Student: The target is the bacterial Gp5/Type VI secretion system Vgr protein OB-fold domain-containing protein.

Target sequence: MAQFFGKYAGIVDQNIDPYGKGRLLVKVPNVFGDNTVWATPCVPYAGPNVGFFAMPPKGADIWVEFEAGDPNHPIWSGCYWKNDNSAPVSVSPLADKKKVIKTDNCTLTLDDTLGNGGVIIEYGNLKIEIKQLGIEITNGLGATIKLSKNTVSINGTALEVM

Starting minibinder: GSGNVSPKLLENIKRIALNAGYYKGAKSARVRIRVIISPKTGELILRIEITFNLKNGSVSTLIIEVPPEPGVKSVDIDIDLEVDN

Predicted complex (target, then binder):
């Protein structure tokens, strides 16, 4: 009967879907009050056993839409950072140069900063860097593999292959 | 046992229990699957309760509530799982 068009702010209540359909259990206060509903994903890429799979955590702020305005068919269609300074890139004049995918323990950074940019993959102290002058893998404890010019180095000068 | 959970849904529930158990440091998990009537809405709910016996001797519980598969009105399944180290 009532139709609900546009985006409504929602909050993730549960992100485990035993049916394996990428659904979120959500609250949409302006539509359902304190009650929860299961919302179907709208993701940039999906198909049988392929797609972009990244379930927001419990408490994440999301956008909810309704298929053809039908409140019985909610869709979670995106996320936003509600709190100040909660986006995964620090406020700075250079923030727009860094494109980041960050999870609890992993970070992928595409850094377009002139002269000091690159591609950086991090997990804890472990890092892979692709920069203008070379590629480096490190464990943060002194072990390294480095490609620079025509040389592969292991732990600096300990082993070098040309 | 009694009731009907599709083989695919059951496999997914077991995988959730084993993966969550591994992450939590559990020795074992007991899965109880029931259909209940929601006290809030009067609708049928598939209630999946997973109880983890942790290696440190404590107990942790995960509850997942979803709509049951079409046509399902009762489920009574209990499964004991060992969690790999």
């Amino acid at each position: 009967m009532a139709q609900f068009f546009g985006k409504y702010a929602g909050i993730v209540d549960q992100n485990i879907d035993p049916y394996g359909k990428g659904r979120l259990l959500v609250k949409v206060p302006n539509v359902f009050g304190d009650n929860t509903v299961w919302a179907t994903p709208c993701v940039p890429y999906a198909g049988p056993n392929v797609g972009f799979f990244a379930m927001p955590p419990k408490g994440a702020d999301i956008w909810v839409e309704f298929e053809a305005g039908d409140p019985n068919h909610p869709i979670w269609s995106g996320c936003y950072w509600k709190n100040d300074n909660s986006a995964p890139v620090s406020v700075s004049p250079l923030a727009d140069k860094k494109k980041v995918i960050k999870t609890d323990n992993c970070t992928l950074t595409l850094d377009d900063t002139l002269g000091n940019g690159g591609v950086i993959i991090e997990y804890g102290n472990l890092k892979i860097e692709i920069k203008q002058l070379g590629i480096e893998i490190t464990n943060g404890l002194g072990a390294t593999i480095k490609l620079s010019k025509n040389t592969v180095s292991i732990n600096g000068t300990a082993l070098e292959v040309m | 046992g009694s009731g009907n959970v599709s083989p695919k849904l059951l496999e997914n529930i077991k995988r959730i229990a084993l993966n969550a158990g591994y992450y939590k440091g559990a020795k074992s998990a007991r899965v109880r699957i029931r259909v209940i009537i929601s006290p809030k809405t009067g609708e049928l709910i598939l209630r999946i309760e997973i109880t983890f016996n942790l290696k440190n001797g404590s107990v942790s519980t995960l509850i997942i509530e979803v709509p049951p598969e079409p046509g399902v009105k009762s489920v009574d399944i209990d499964i004991d799982l060992e969690v790999d180290n």

Tutor: All structures and effects on binding here are computed predictions, not measurements.

Student: What do I48->L, I64->A and E69->L do to the starting binder, our reference?

Tutor: Together they are predicted to diminish binding sharply. In the reference, strand residue I48 rests on target P18, I64 covers target Q14, I16 and P18, and loop residue E69 meets target Y19. The mutant has no reliable placement. Alanine probably strips away nonpolar contact, but its share is not isolated.

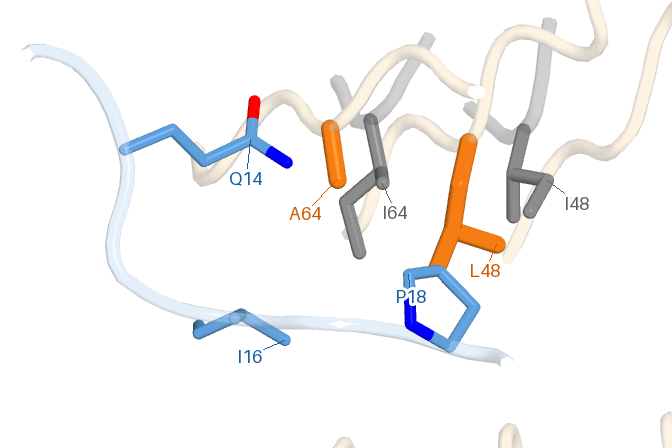
Binder I64->A and I48->L beside target Q14, I16 and P18, with old side chains gray, new ones orange and target residues blue. Throughout, dashed lines are the polar contacts of just the one model drawn; the text follows the consensus of the predictions, so the two can differ.

Student: What about binder I16->R, I64->Y and E69->L?

Tutor: Predicted binding is greatly diminished. The binder's helix residue I16 normally lies against target I16 and P18. A charged arginine and a bulky tyrosine may fit that nonpolar patch poorly, though the new contacts are uncertain.

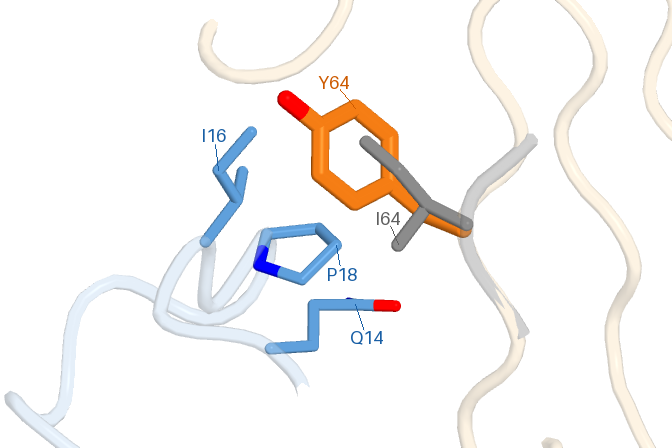
Binder I64->Y, overlaid on the reference pose, with target Q14, I16 and P18.

Student: And L9->F alone, in the helix?

Tutor: That is predicted to diminish binding. Phenylalanine still touches target P18 and Y19, as leucine does, but binder I48 loses target P18, and binder P67 and E69 lose their backbone hydrogen bonds to target Y19. The larger ring may push neighbouring parts of the interface apart.

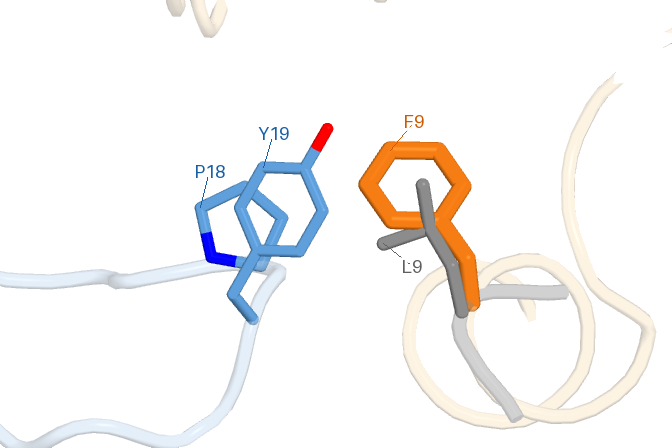
Binder L9->F with target P18 and Y19.

Student: How does I48->Y fare?

Tutor: This single mutation is predicted to diminish binding severely. Isoleucine sits against target P18, whereas the tyrosine mutant cannot be placed with confidence. The site probably lacks room for a large ring with a polar tip.

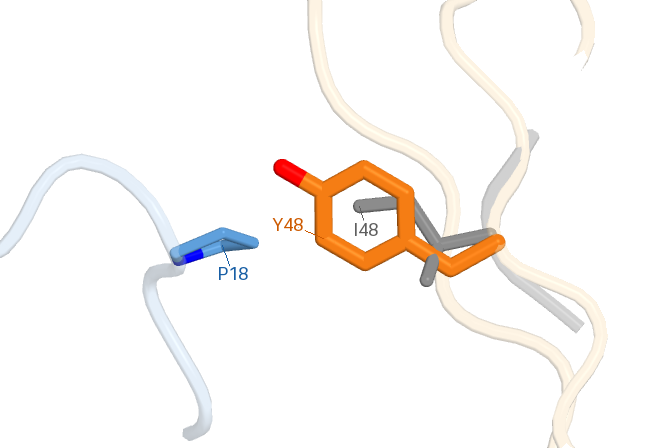
Binder I48->Y, overlaid on the reference pose, with target P18.

Student: What happens with E65->K, V66->P and P67->E?

Tutor: Binding is expected to diminish steeply. In the reference, V66 nestles among target P18, Y19 and W38, while E65 and P67 make backbone hydrogen bonds to target W38 and Y19, respectively. The mutant's arrangement is unresolved. Proline lacks an amide hydrogen and may distort the strand, although the other mutations could contribute.

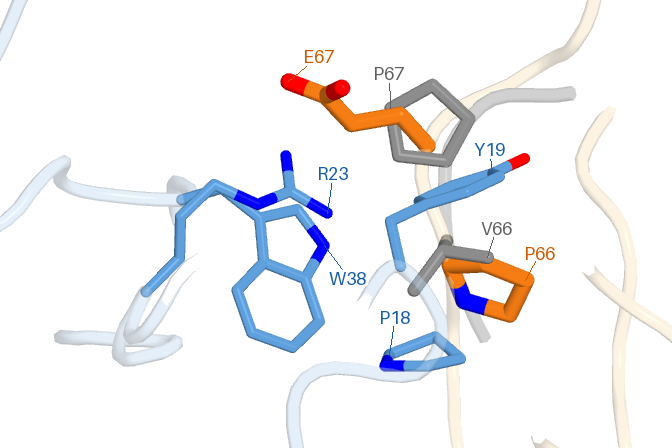
Binder V66->P and P67->E with target P18, Y19, R23 and W38.

Student: And I13->M, E65->L and P68->L?

Tutor: They are predicted to diminish binding greatly. Binder I13 and P68 only graze target P18 and Y19, respectively, and leucine could in principle keep E65's backbone bond. With no dependable model of the mutant complex, the contacts do not explain this result.

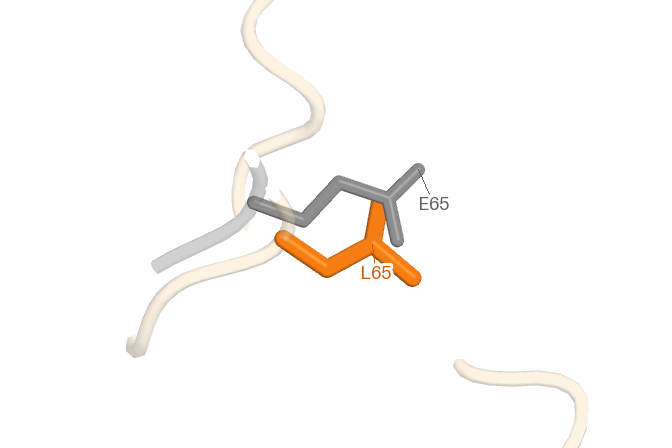
Binder E65->L, overlaid on the reference pose.

Student: Suppose I13->M comes with V66->I and E69->R?

Tutor: Modelled binding diminishes sharply, and no clear docking emerges. Isoleucine might crowd valine's niche among target P18, Y19 and W38, while arginine reverses a charge beside target Y19. Neither effect is isolated.

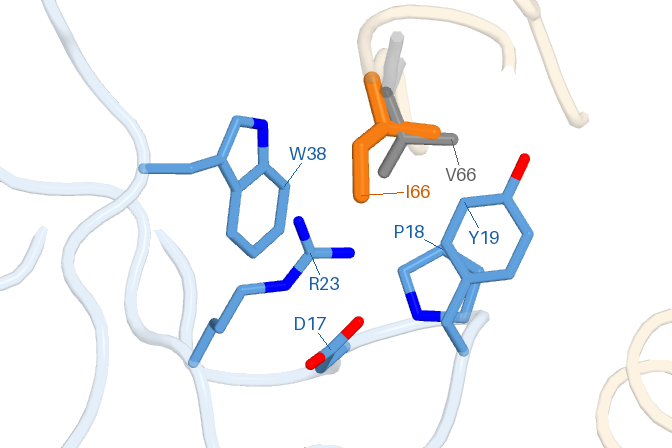
Binder V66->I with target D17, P18, Y19, R23 and W38.

Student: What about L46->Y, I48->L and V66->Y?

Tutor: The prediction is much diminished binding. In the reference, L46 brushes target Y19, and both I48 and V66 meet target P18. Two added rings could overfill this region, but the mutant's position is too uncertain to tell.

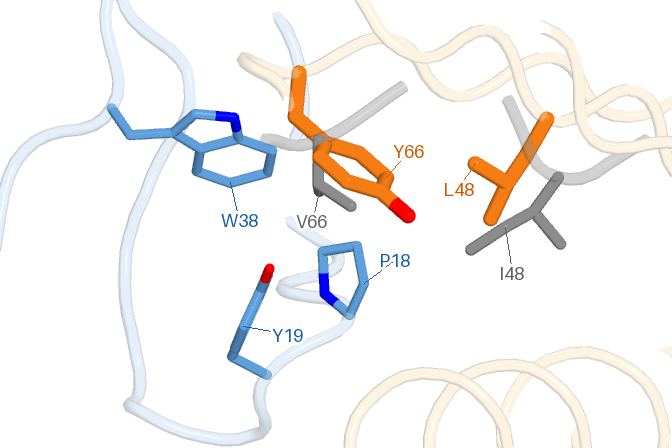
Binder V66->Y and I48->L with target P18, Y19 and W38.

Student: What does A20->L do in the helix?

Tutor: It is predicted to boost binding. Alanine makes no lasting target contact, while leucine just reaches target I16, and binder L62 loosens its contact with that residue. Leucine may extend the nonpolar face, though so light a touch hardly explains the gain. This mutant becomes the reference.

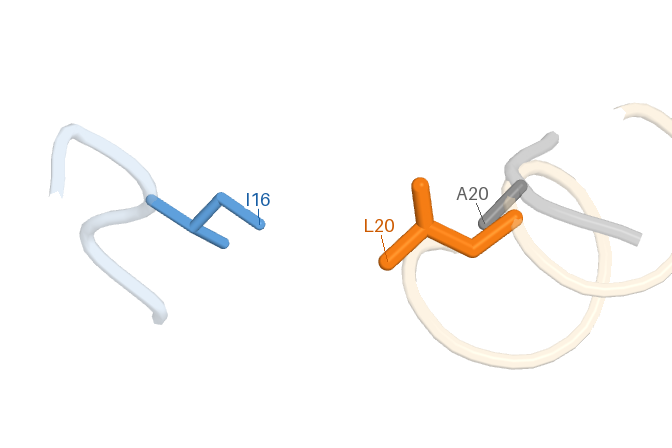
Binder A20->L with target I16.

Student: On that background, how do I48->M, E65->F and P67->Y fare?

Tutor: They are expected to diminish binding heavily, leaving no trustworthy pose. They replace residues that meet target P18, W38 and Y19, respectively. Flexible methionine and two aromatic rings may disturb that fit.

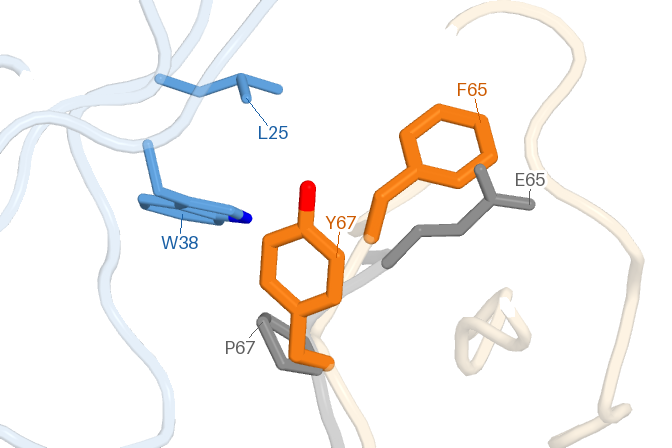
Binder P67->Y and E65->F with target L25 and W38.

Student: And G3->D, V5->I and S60->E?

Tutor: Predicted binding gets a boost. Neither the two loop positions nor strand position 60 contacts the target consistently, before or after, so the contacts offer no explanation. All three mutations join A20->L in the reference.

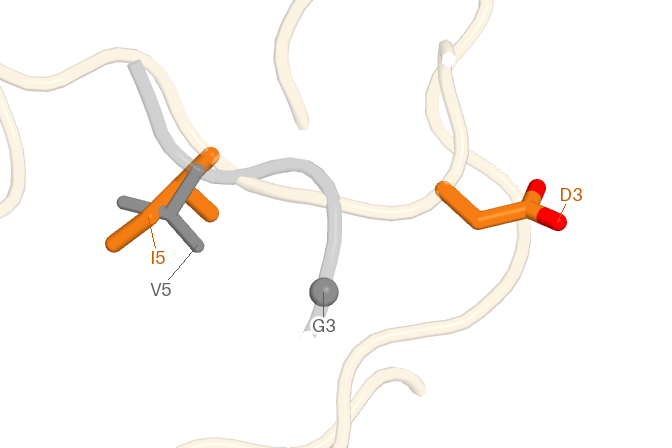
Binder G3->D and V5->I, with the earlier binder overlaid on the mutant's pose.

Student: What about K55->S?

Tutor: Binding is predicted to stay about the same. Neither lysine nor serine at this loop position engages the target steadily, and the reference keeps K55.

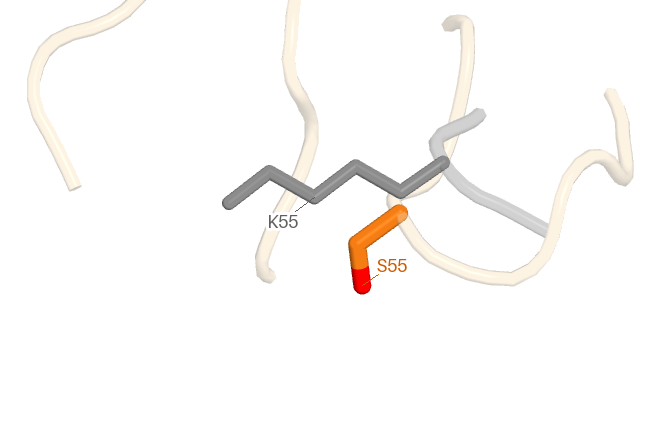
The binder's K55->S mutation in close-up.

Student: What comes of L62->H, V66->F and E69->F?

Tutor: That combination is predicted to diminish binding drastically. In the reference, L62 skims target Q14 and I16, while V66 and E69 both lean on target Y19. The new contacts cannot be assigned, but crowding at binder position 66 is again plausible.

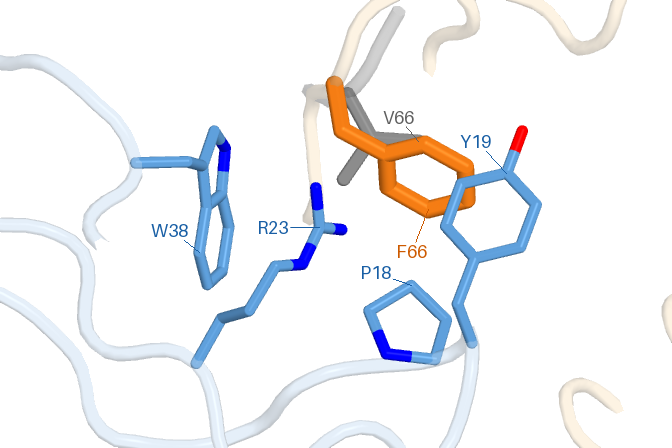
Binder V66->F, overlaid on the reference pose, with target P18, Y19, R23 and W38.

Student: And L9->Y, V66->I and E69->Y?

Tutor: Computed binding is greatly diminished, with no settled binding mode. All three original residues touch target Y19, and each replacement is larger, so together they may leave it too little room.

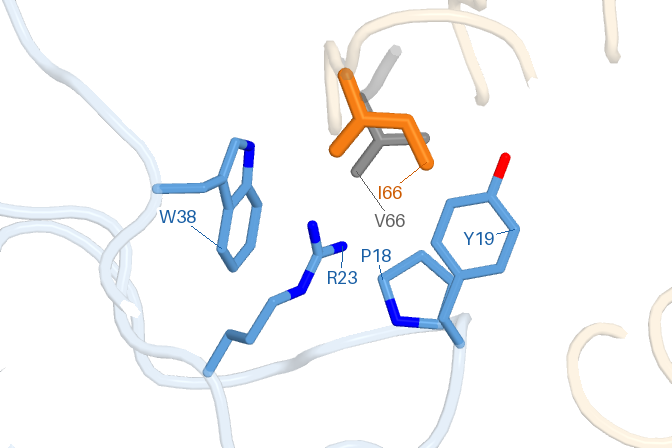
Binder V66->I, overlaid on the reference pose, with target P18, Y19, R23 and W38.

Student: How about K40->N, in a loop?

Tutor: It leaves predicted binding essentially unchanged. Lysine hydrogen bonds to target N35, which asparagine only brushes. That bond probably adds little, perhaps because water competes for it. The reference retains K40.

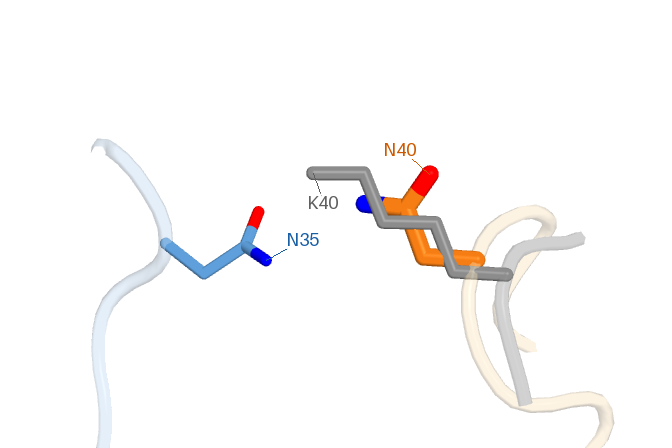
Binder K40->N with target N35.

Student: What do I45->V, P67->E and S74->E do?

Tutor: They are predicted to boost binding, and all enter the reference. Binder E67 keeps the backbone hydrogen bond to target Y19, now also rests against that residue, and forms a salt bridge with the positively charged target R23. Binder positions 45 and 74 have no persistent target contact either way. P67->E is thus the likeliest contributor, but it is never tested alone, and it does not rescue the mutant carrying E65->K and V66->P.

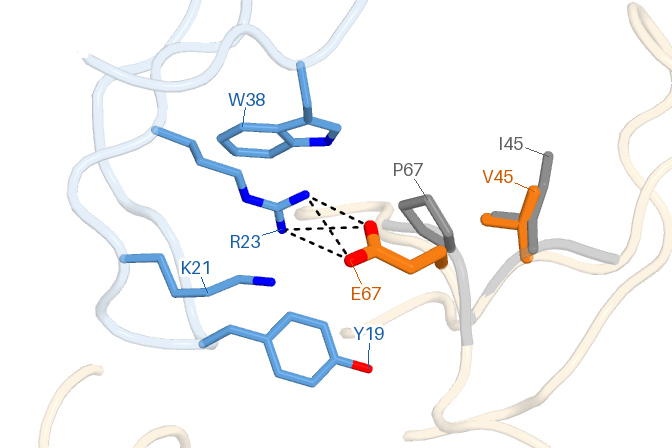
Binder P67->E and I45->V with target Y19, K21, R23 and W38.

Student: Which design is best overall?

Tutor: The current reference, predicted to bind far better than the start. It carries G3->D, V5->I, A20->L, I45->V, S60->E, P67->E and S74->E.

Final sequence: GSDNISPKLLENIKRIALNLGYYKGAKSARVRIRVIISPKTGELVLRIEITFNLKNGSVETLIIEVEPEPGVKEVDIDIDLEVDN

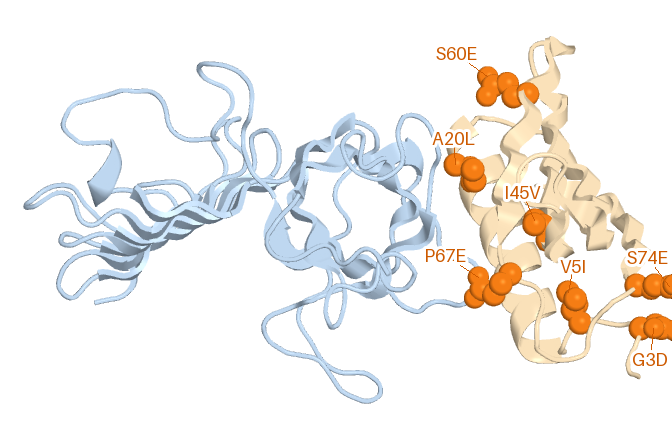
The final complex, with the target pale blue, the binder pale orange and side chains that differ from the start as orange spheres.

Student: So what does this target want from a binder?

Tutor: The predictions favor a closely fitted aliphatic surface around target loop residues I16, P18 and Y19, supplied by binder L9, I16, I48, I64 and V66, with leucine preferred over alanine at position 20.

Polar contacts frame that surface. Binder N12 hydrogen bonds to the backbone of target P18, and backbone hydrogen bonds link binder I63 to target Q14, binder E65 to target W38, and binder E67 and E69 to target Y19. An acidic side chain at binder position 67 appears to suit target R23.

The predictions disfavor the aromatic rings tried at binder positions 9 and 48. They also argue for keeping binder I16, I64, E65, V66 and E69, though less directly, since those change only in combination with other mutations.